# Reading a minibinder interface on tRNA s(4)U8 sulfurtransferase

The starting design is a 64-residue minibinder, two helices joined by a loop, that lies against tRNA s(4)U8 sulfurtransferase from Euryarchaeota. All structures and binding outcomes here are computed, not measured.

Target: MFWAHIKLFKSILIPFIMEQMKEFLLVTTPTARQFDGIWEVEWALEGEIFEIKKTKFKGVLLVKCKNAKKAANMLRDYETSAIHRVLPFDRYINTDMNLITVEATDVALPKIFKSDTFAVRCKKRGKANFKSQDIEREIGAKIVEATGAKVNLEDPDIKVIIQVIDKKTGISVLKREEIIRKDVLEEDADSF

Starting binder: NRRLRRARIRRALRKAYRRQLRRLIRRFRGDDDDEVDEEDIEELMRRGRKFLRRRIRRALRRLR

Folding the sequences together gives this model.
């Protein structure tokens, strides 16, 4: 009886719960602090349904969850020492320059208005067959054409952020105040 | 009494830590996309124990 309930939970309810986790956020750490960051995520999101996935790039973590913006804000509010960035994705797609261009533009158009300034930033990890600068220019041109908004590389109102992680790419369109940067603090002496 | 409450807090946090550690190890070892060696598991555990000590200390300070 007890085992039958566990088997039902694993075979039916766990797959259903995992199907609801369709959003992703990126967490970055120094390479030497990756496991500290993993524990910080684990405790910051206590009570949420999530999975932490290591990527093949040290210090680059993905968190699969139900609501990436909520999880990112929980991490913003949690006291951390080993995390640089927390970046909720609006889209998480296969890496392909044309697909990325279409999806980034689609996410950006309802968020970027003529009076705004914006910048497109691409970080490429892995062997994708395009240069970061090419995709930045292509997306930037399409947004200018569609909205009339101006580019400001130094201090934009809105960032279009492209994170190429080998075969998968995350896309985020965020206002200045939605961007999460955290301080990496020195380890205590007893940490060694 | 205070001694009993402190013991309950420690026990609860250690239980949560063990549960979380087992899930993390299972996830990392069972994921076909990831490769985790035993050095990584040792570092995960080392960092986790330090994190747990800090969490216990913080919780006990708030109890006062």
């Amino acid at each position: 009886m007890f085992w039958a309930h566990i088997k039902l939970f694993k075979s039916i309810l766990i797959p259903f719960i995992m199907e609801q986790m369709k959003e992703f956020l990126l967490v970055t750490t120094p390479t030497a602090r990756q496991f500290d960051g993993i524990w910080e995520v684990e405790w910051a999101l206590e009570g949420e349904i999530f999975e932490i996935k290591k990527t093949k790039f040290k210090g680059v973590l993905l968190v699969k969850c139900k609501n990436a913006k909520k999880a990112a804000n929980m991490l913003r509010d949690y006291e951390t020492s080993a995390i640089h960035r927390v970046l909720p994705f609006d889209r998480y797609i296969n890496t392909d320059m044309n697909l990325i261009t279409v999806e980034a533009t689609d996410v950006a158009l309802p968020k970027i208005f003529k009076s705004d300034t914006f910048a497109v930033r691409c970080k490429k990890r892995g062997k994708a067959n395009f240069k970061s600068q090419d995709i930045e220019r292509e997306i930037g041109a399409k947004i200018v054409e569609a909205t009339g908004a101006k580019v400001n590389l130094e201090d934009p109102d809105i960032k279009v952020i492209i994170q190429v992680i080998d075969k998968k790419t995350g896309i985020s369109v965020l206002k200045r105040e939605e961007i999460i940067r955290k301080d990496v603090l020195e380890e205590d002496a007893d940490s060694f | 009494n205070r001694r009993l409450r402190r013991a309950r807090i420690r026990r609860a946090l250690r239980k949560a830590y063990r549960r979380q550690l087992r899930r993390l190890i299972r996830r990392f070892r069972g994921d076909d996309d990831d490769e985790v060696d035993e050095e990584d598991i040792e570092e995960l555990m080392r960092r986790g124990r330090k994190f747990l000590r800090r969490r216990i200390r913080r919780a006990l300070r708030r109890l006062r």

Both helices gather around the target's W39 and W43. From helix 1, Y17, L21 and L24 rest against W39, L13 and A16 meet W43, and Q20 spans the two. From helix 2, F51 also touches both tryptophans, while D40, E43, L44 and R47 surround target F35.

Salt bridges border this aromatic patch. Binder R23 pairs with target E42, binder R27 with target E51, and binder R47 with target D36 and E187. Each step makes its swaps on the parent, the best design so far.

## Step 1: L21→P/R27→E

With L21→P/R27→E, predicted binding is sharply reduced. P21 still touches target W39, but proline lacks the amide hydrogen that a helix uses for backbone bonding. Meanwhile, E27 gives up arginine's salt bridge to target E51 and sits near another target acid, E42. Helix strain, repulsion or both could be responsible. The parent stays.

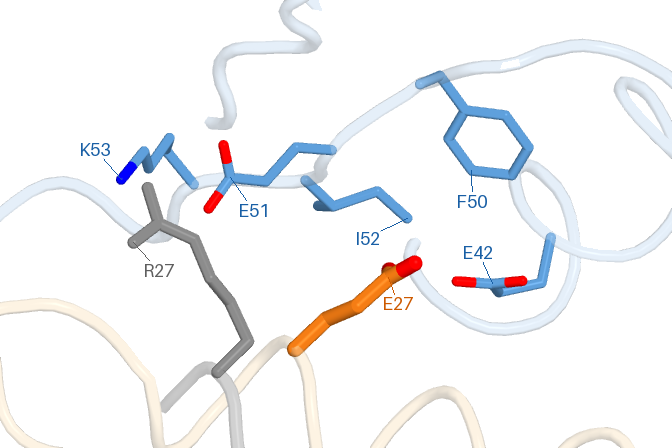
R27→E beside target E42, F50, E51, I52 and K53, with the old side chain gray, the new one orange and target residues blue. The close-ups each come from a single predicted structure, whose polar contacts are dashed; the text counts only contacts that most of the models share.

## Step 2: K50→P

K50→P greatly reduces predicted binding and is dropped. The lysine only grazes target D190, S191 and F192, yet the variant cannot be placed reliably on the target. With so little direct contact to lose, the likely cause is proline disrupting helix 2.

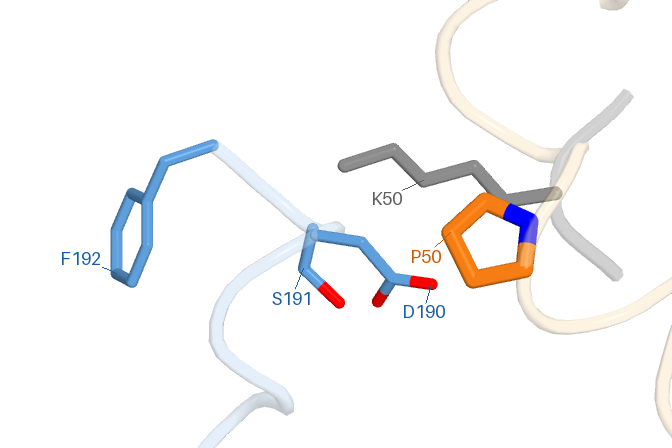
K50→P, overlaid on the parent's pose, near target D190, S191 and F192.

## Step 3: R27→S/R47→A

Predicted binding is strongly reduced by R27→S/R47→A, so neither swap is kept. In the parent, these arginines pair with target E51, D36 and E187, which short, neutral side chains cannot do. No dependable pose emerges, and this step cannot apportion the loss between the swaps.

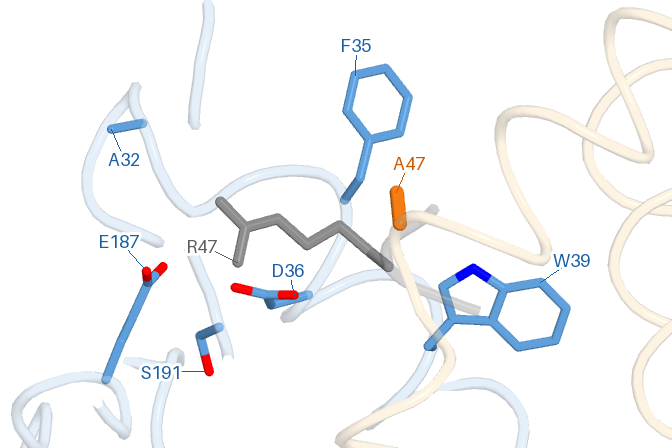
R47→A, overlaid on the parent's pose, with target A32, F35, D36, W39, E187 and S191.

## Step 4: V36→T/E43→M

With V36→T/E43→M, predicted binding is improved. Binder position 36, in the loop, makes no persistent target contact before or after. Position 43 lies against target F35 in both designs, and methionine's flexible, nonpolar side chain plausibly suits that ring better than a carboxylate does. Neither swap is tested alone, and both pass into the new parent.

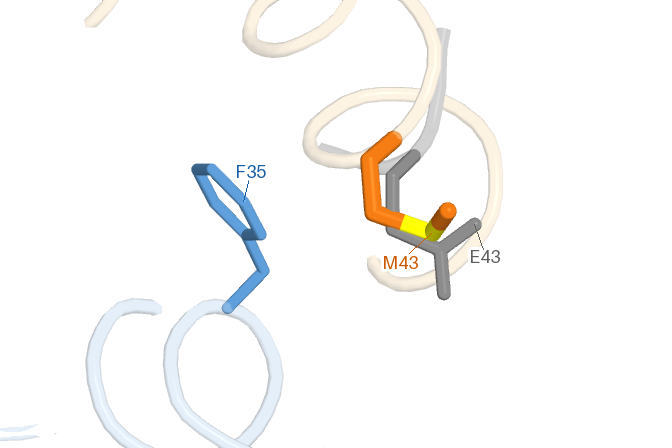
E43→M next to target F35.

## Step 5: Y17→L/R27→E

Y17→L/R27→E leaves predicted binding much reduced, and the parent stands. L17 keeps the tyrosine's contact with target W39, and E27 lies against target E51 as the arginine does in this parent. Elsewhere, binder R47 loses its close fit against target D36. Both variants carrying E27 fare badly, which suggests that an acid is unwelcome among the target's glutamates, although each has a second swap.

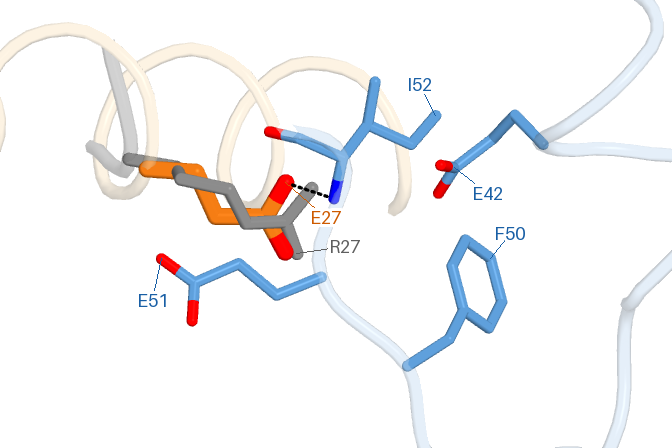
R27→E with target E42, F50, E51 and I52.

## Step 6: E35→G

E35→G improves predicted binding and is carried forward. Neither residue at this loop position holds a steady contact with the target. However, binder D34 gains a backbone hydrogen bond with target K54, and binder F28 now reaches target I52. Glycine allows backbone angles that other residues resist, so it may let the loop settle beside the target's strand.

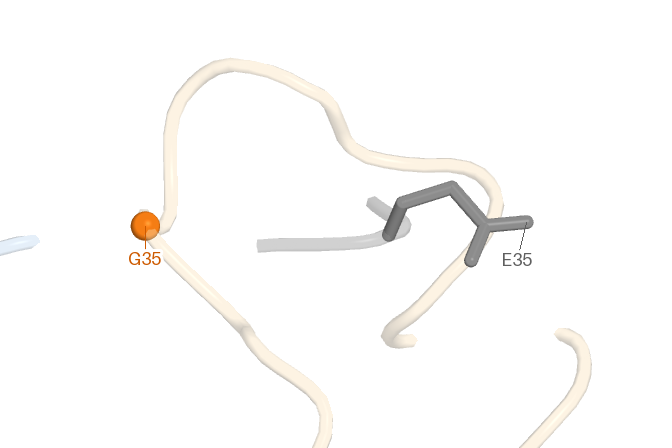
E35→G, with the old binder overlaid on the new pose and no target residue near enough to draw.

## Step 7: G48→Y/R55→Y

After G48→Y/R55→Y, predicted binding is reduced by a wide margin. In the parent, G48 just brushes target W39, while R55 leans on target W43 and hydrogen-bonds to target Y78. The variant's placement is uncertain. A tyrosine at 48 may crowd the interface, and one at 55 may fail to replace the arginine's contacts. Both are discarded.

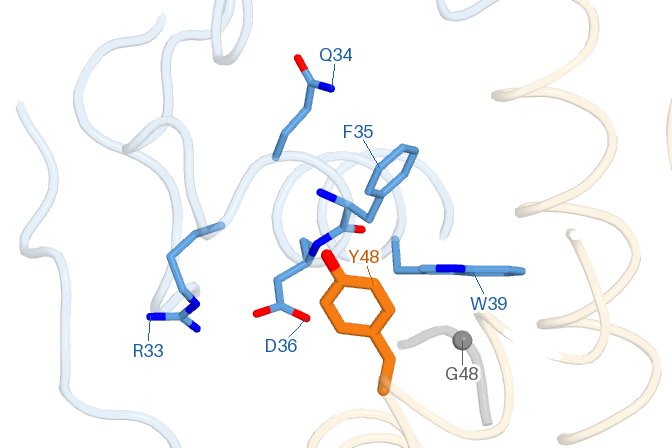
G48→Y, overlaid on the parent's pose, near target R33, Q34, F35, D36 and W39.

## Step 8: R47→A

R47→A alone reduces predicted binding severely and is not kept. The arginine lies along target F35 and forms salt bridges with target D36 and E187. Alanine has neither the reach nor the charge, and no trustworthy pose remains. This isolates R47 as important and suggests that its removal could suffice to explain step 3.

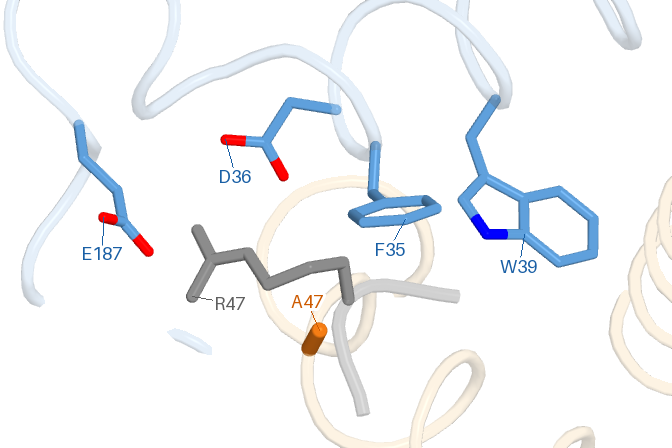
R47→A, overlaid on the parent's pose, with target F35, D36, W39 and E187.

## Step 9: L24→M/D40→L

L24→M/D40→L brings a large reduction in predicted binding, so the parent remains. Its L24 nestles among target I38, W39 and I52, and its D40 touches target F35. Methionine may fit that hydrophobic patch less well than branched leucine, or the acid at 40 may matter. Without a reliable pose or separate swaps, the cause stays open.

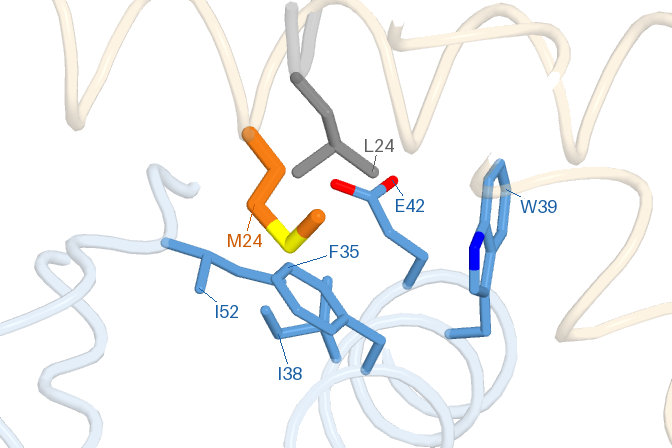
L24→M, overlaid on the parent's pose, among target F35, I38, W39, E42 and I52.

## Step 10: L21→F/D31→S

Predicted binding is reduced with L21→F/D31→S, and the pair is set aside. F21 keeps the contact with target W39. Where D31 only skims the target, S31 makes a backbone-to-backbone hydrogen bond with target K54 and touches target K56. However, binder R27 loses its salt bridge to target E51, and the contacts gained in step 6 disappear. The new interactions seem not to repay those displaced.

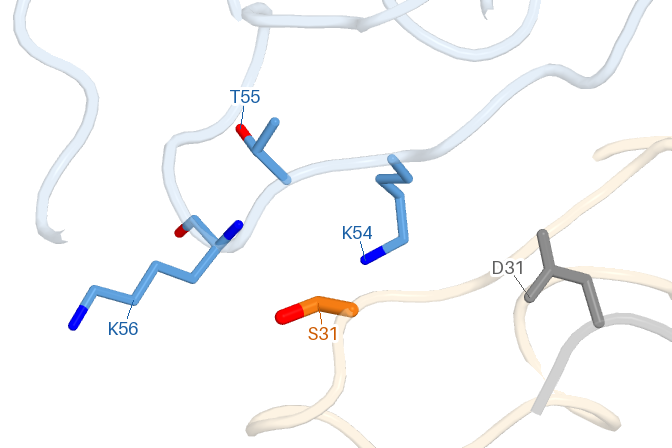
D31→S near target K54, T55 and K56, with the old binder overlaid on the new pose.

## Step 11: A16→H/R27→F

A16→H/R27→F leaves predicted binding essentially unchanged. Histidine reaches further than alanine, resting on target W43 and hydrogen-bonding to target E46. F27 still touches target E51 but forfeits the salt bridge, while also removing a positive charge near target K53. Gains and losses may cancel, so arginine at 27 appears replaceable in this pairing. The parent is retained.

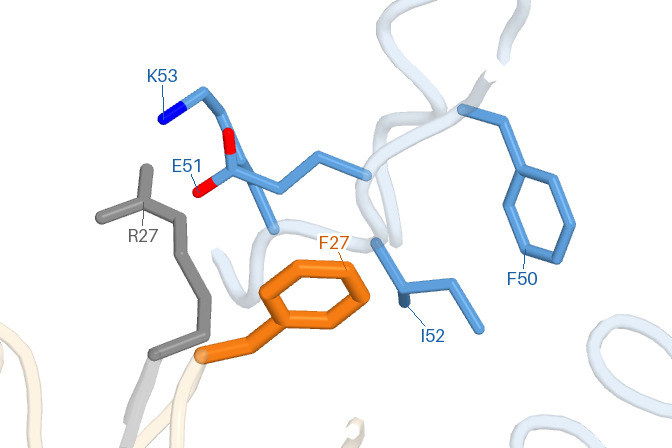
R27→F alongside target F50, E51, I52 and K53.

## Step 12: D33→Y

With D33→Y, predicted binding is reduced. The aspartate scarcely reaches target K56, whereas tyrosine settles against target K54. Binder D34 loses its hold on that lysine, and binder F28 leaves target I52, although binder D40 gains a salt bridge to K54. As in step 10, a new loop contact may disturb a better arrangement. The swap is dropped.

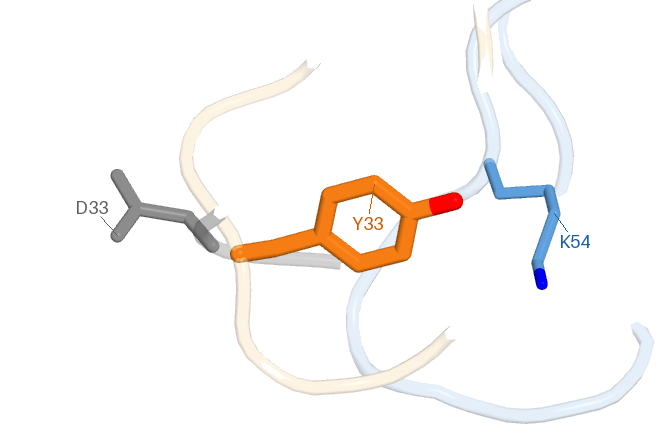
D33→Y next to target K54.

## Step 13: Q20→K

Predicted binding is improved by Q20→K, which joins the parent. Glutamine touches target W39, E42 and W43 and hydrogen-bonds to W43. Lysine gives up that bond and the W39 contact, stays against E42 and W43, and adds a salt bridge to target E46. Binder R23 also comes to rest on target F50. Lysine probably suits this site because its hydrocarbon stem can cover an aromatic ring while its charged tip reaches the acidic rim.

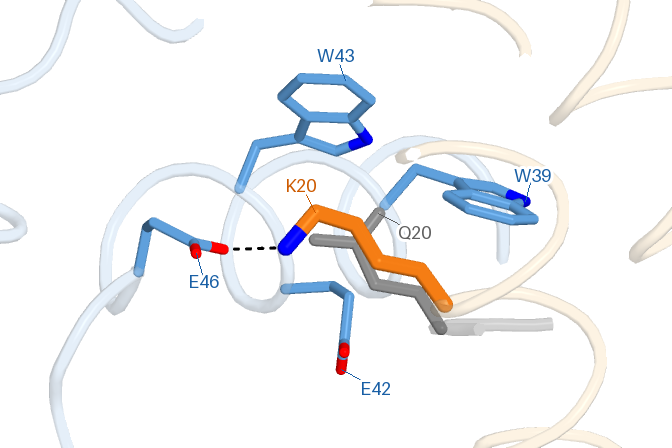
Q20→K among target W39, E42, W43 and E46.

## Step 14: Y17→V/D34→S

Under Y17→V/D34→S, predicted binding is about the same, and the parent holds. V17 touches target W43 as well as the tyrosine's partner, W39. S34 keeps the aspartate's contact with target K54 and adds a backbone hydrogen bond. Binder L13, however, loses target W43, so the rearrangement may amount to an even trade.

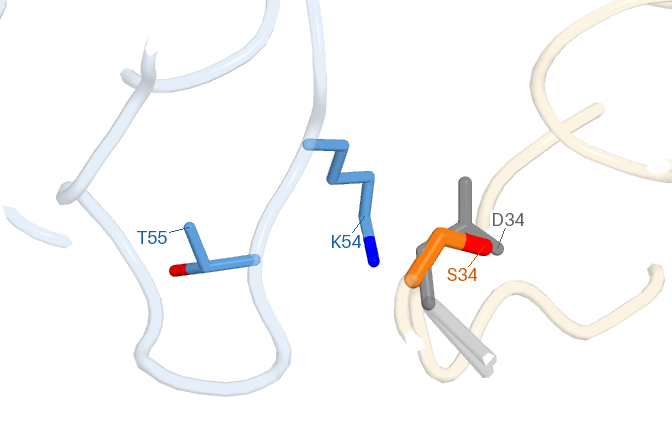
D34→S beside target K54 and T55.

## Step 15: A16→R/Y17→V

A16→R/Y17→V makes no appreciable difference to predicted binding and is not adopted. R16 retains alanine's contact with target W43 and adds a salt bridge to target E46, while V17 again spans target W39 and W43. Binder R23 slips off target F50. The contacts do not clearly explain why the added bridge brings no benefit, though binder K20 already pairs with that glutamate.

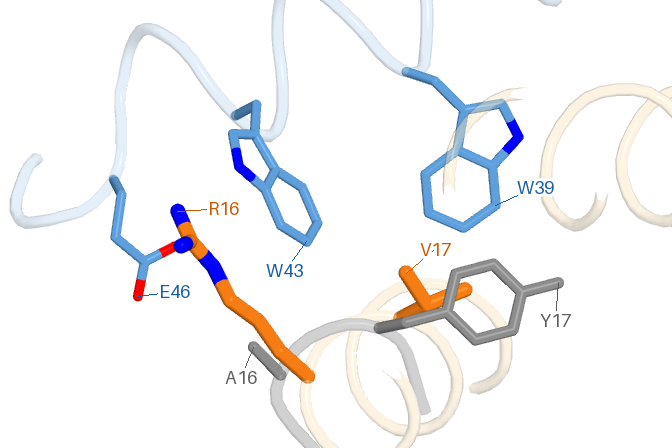
A16→R/Y17→V with target W39, W43 and E46.

## The final design: Q20→K/E35→G/V36→T/E43→M

The best design comes from step 13 and includes the swaps of steps 4 and 6. Its predicted binding is greatly improved over the start, and its interface is modelled with confidence.

Final binder: NRRLRRARIRRALRKAYRRKLRRLIRRFRGDDDDGTDEEDIEMLMRRGRKFLRRRIRRALRRLR

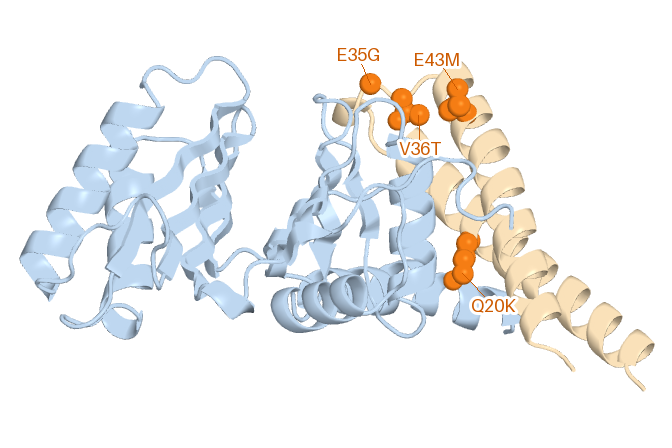
The whole final complex, with the target pale blue, the binder pale orange and side chains that differ from the start as orange spheres.

## What this target wants

The predictions favor nonpolar cover for target F35, I38, W39 and W43, supplied here by binder L13, Y17, L21, L24, F28, M43, L44 and F51. Around that patch, they favor long, positive side chains: binder R47 reaching target D36 and E187, and binder K20 reaching target E46, are both supported by single swaps. Binder R23 and R27 add bridges to target E42 and E51. In the binder's loop, glycine at 35 is preferred to glutamate, while positions 16, 17, 27 and 34 tolerate some paired changes.

The predictions argue against trimming binder R47 to alanine, putting proline in the helices, or placing tyrosine at loop position 33. Less certainly, because the evidence comes from paired swaps, they also discourage an acid at binder position 27 and bulk at 48.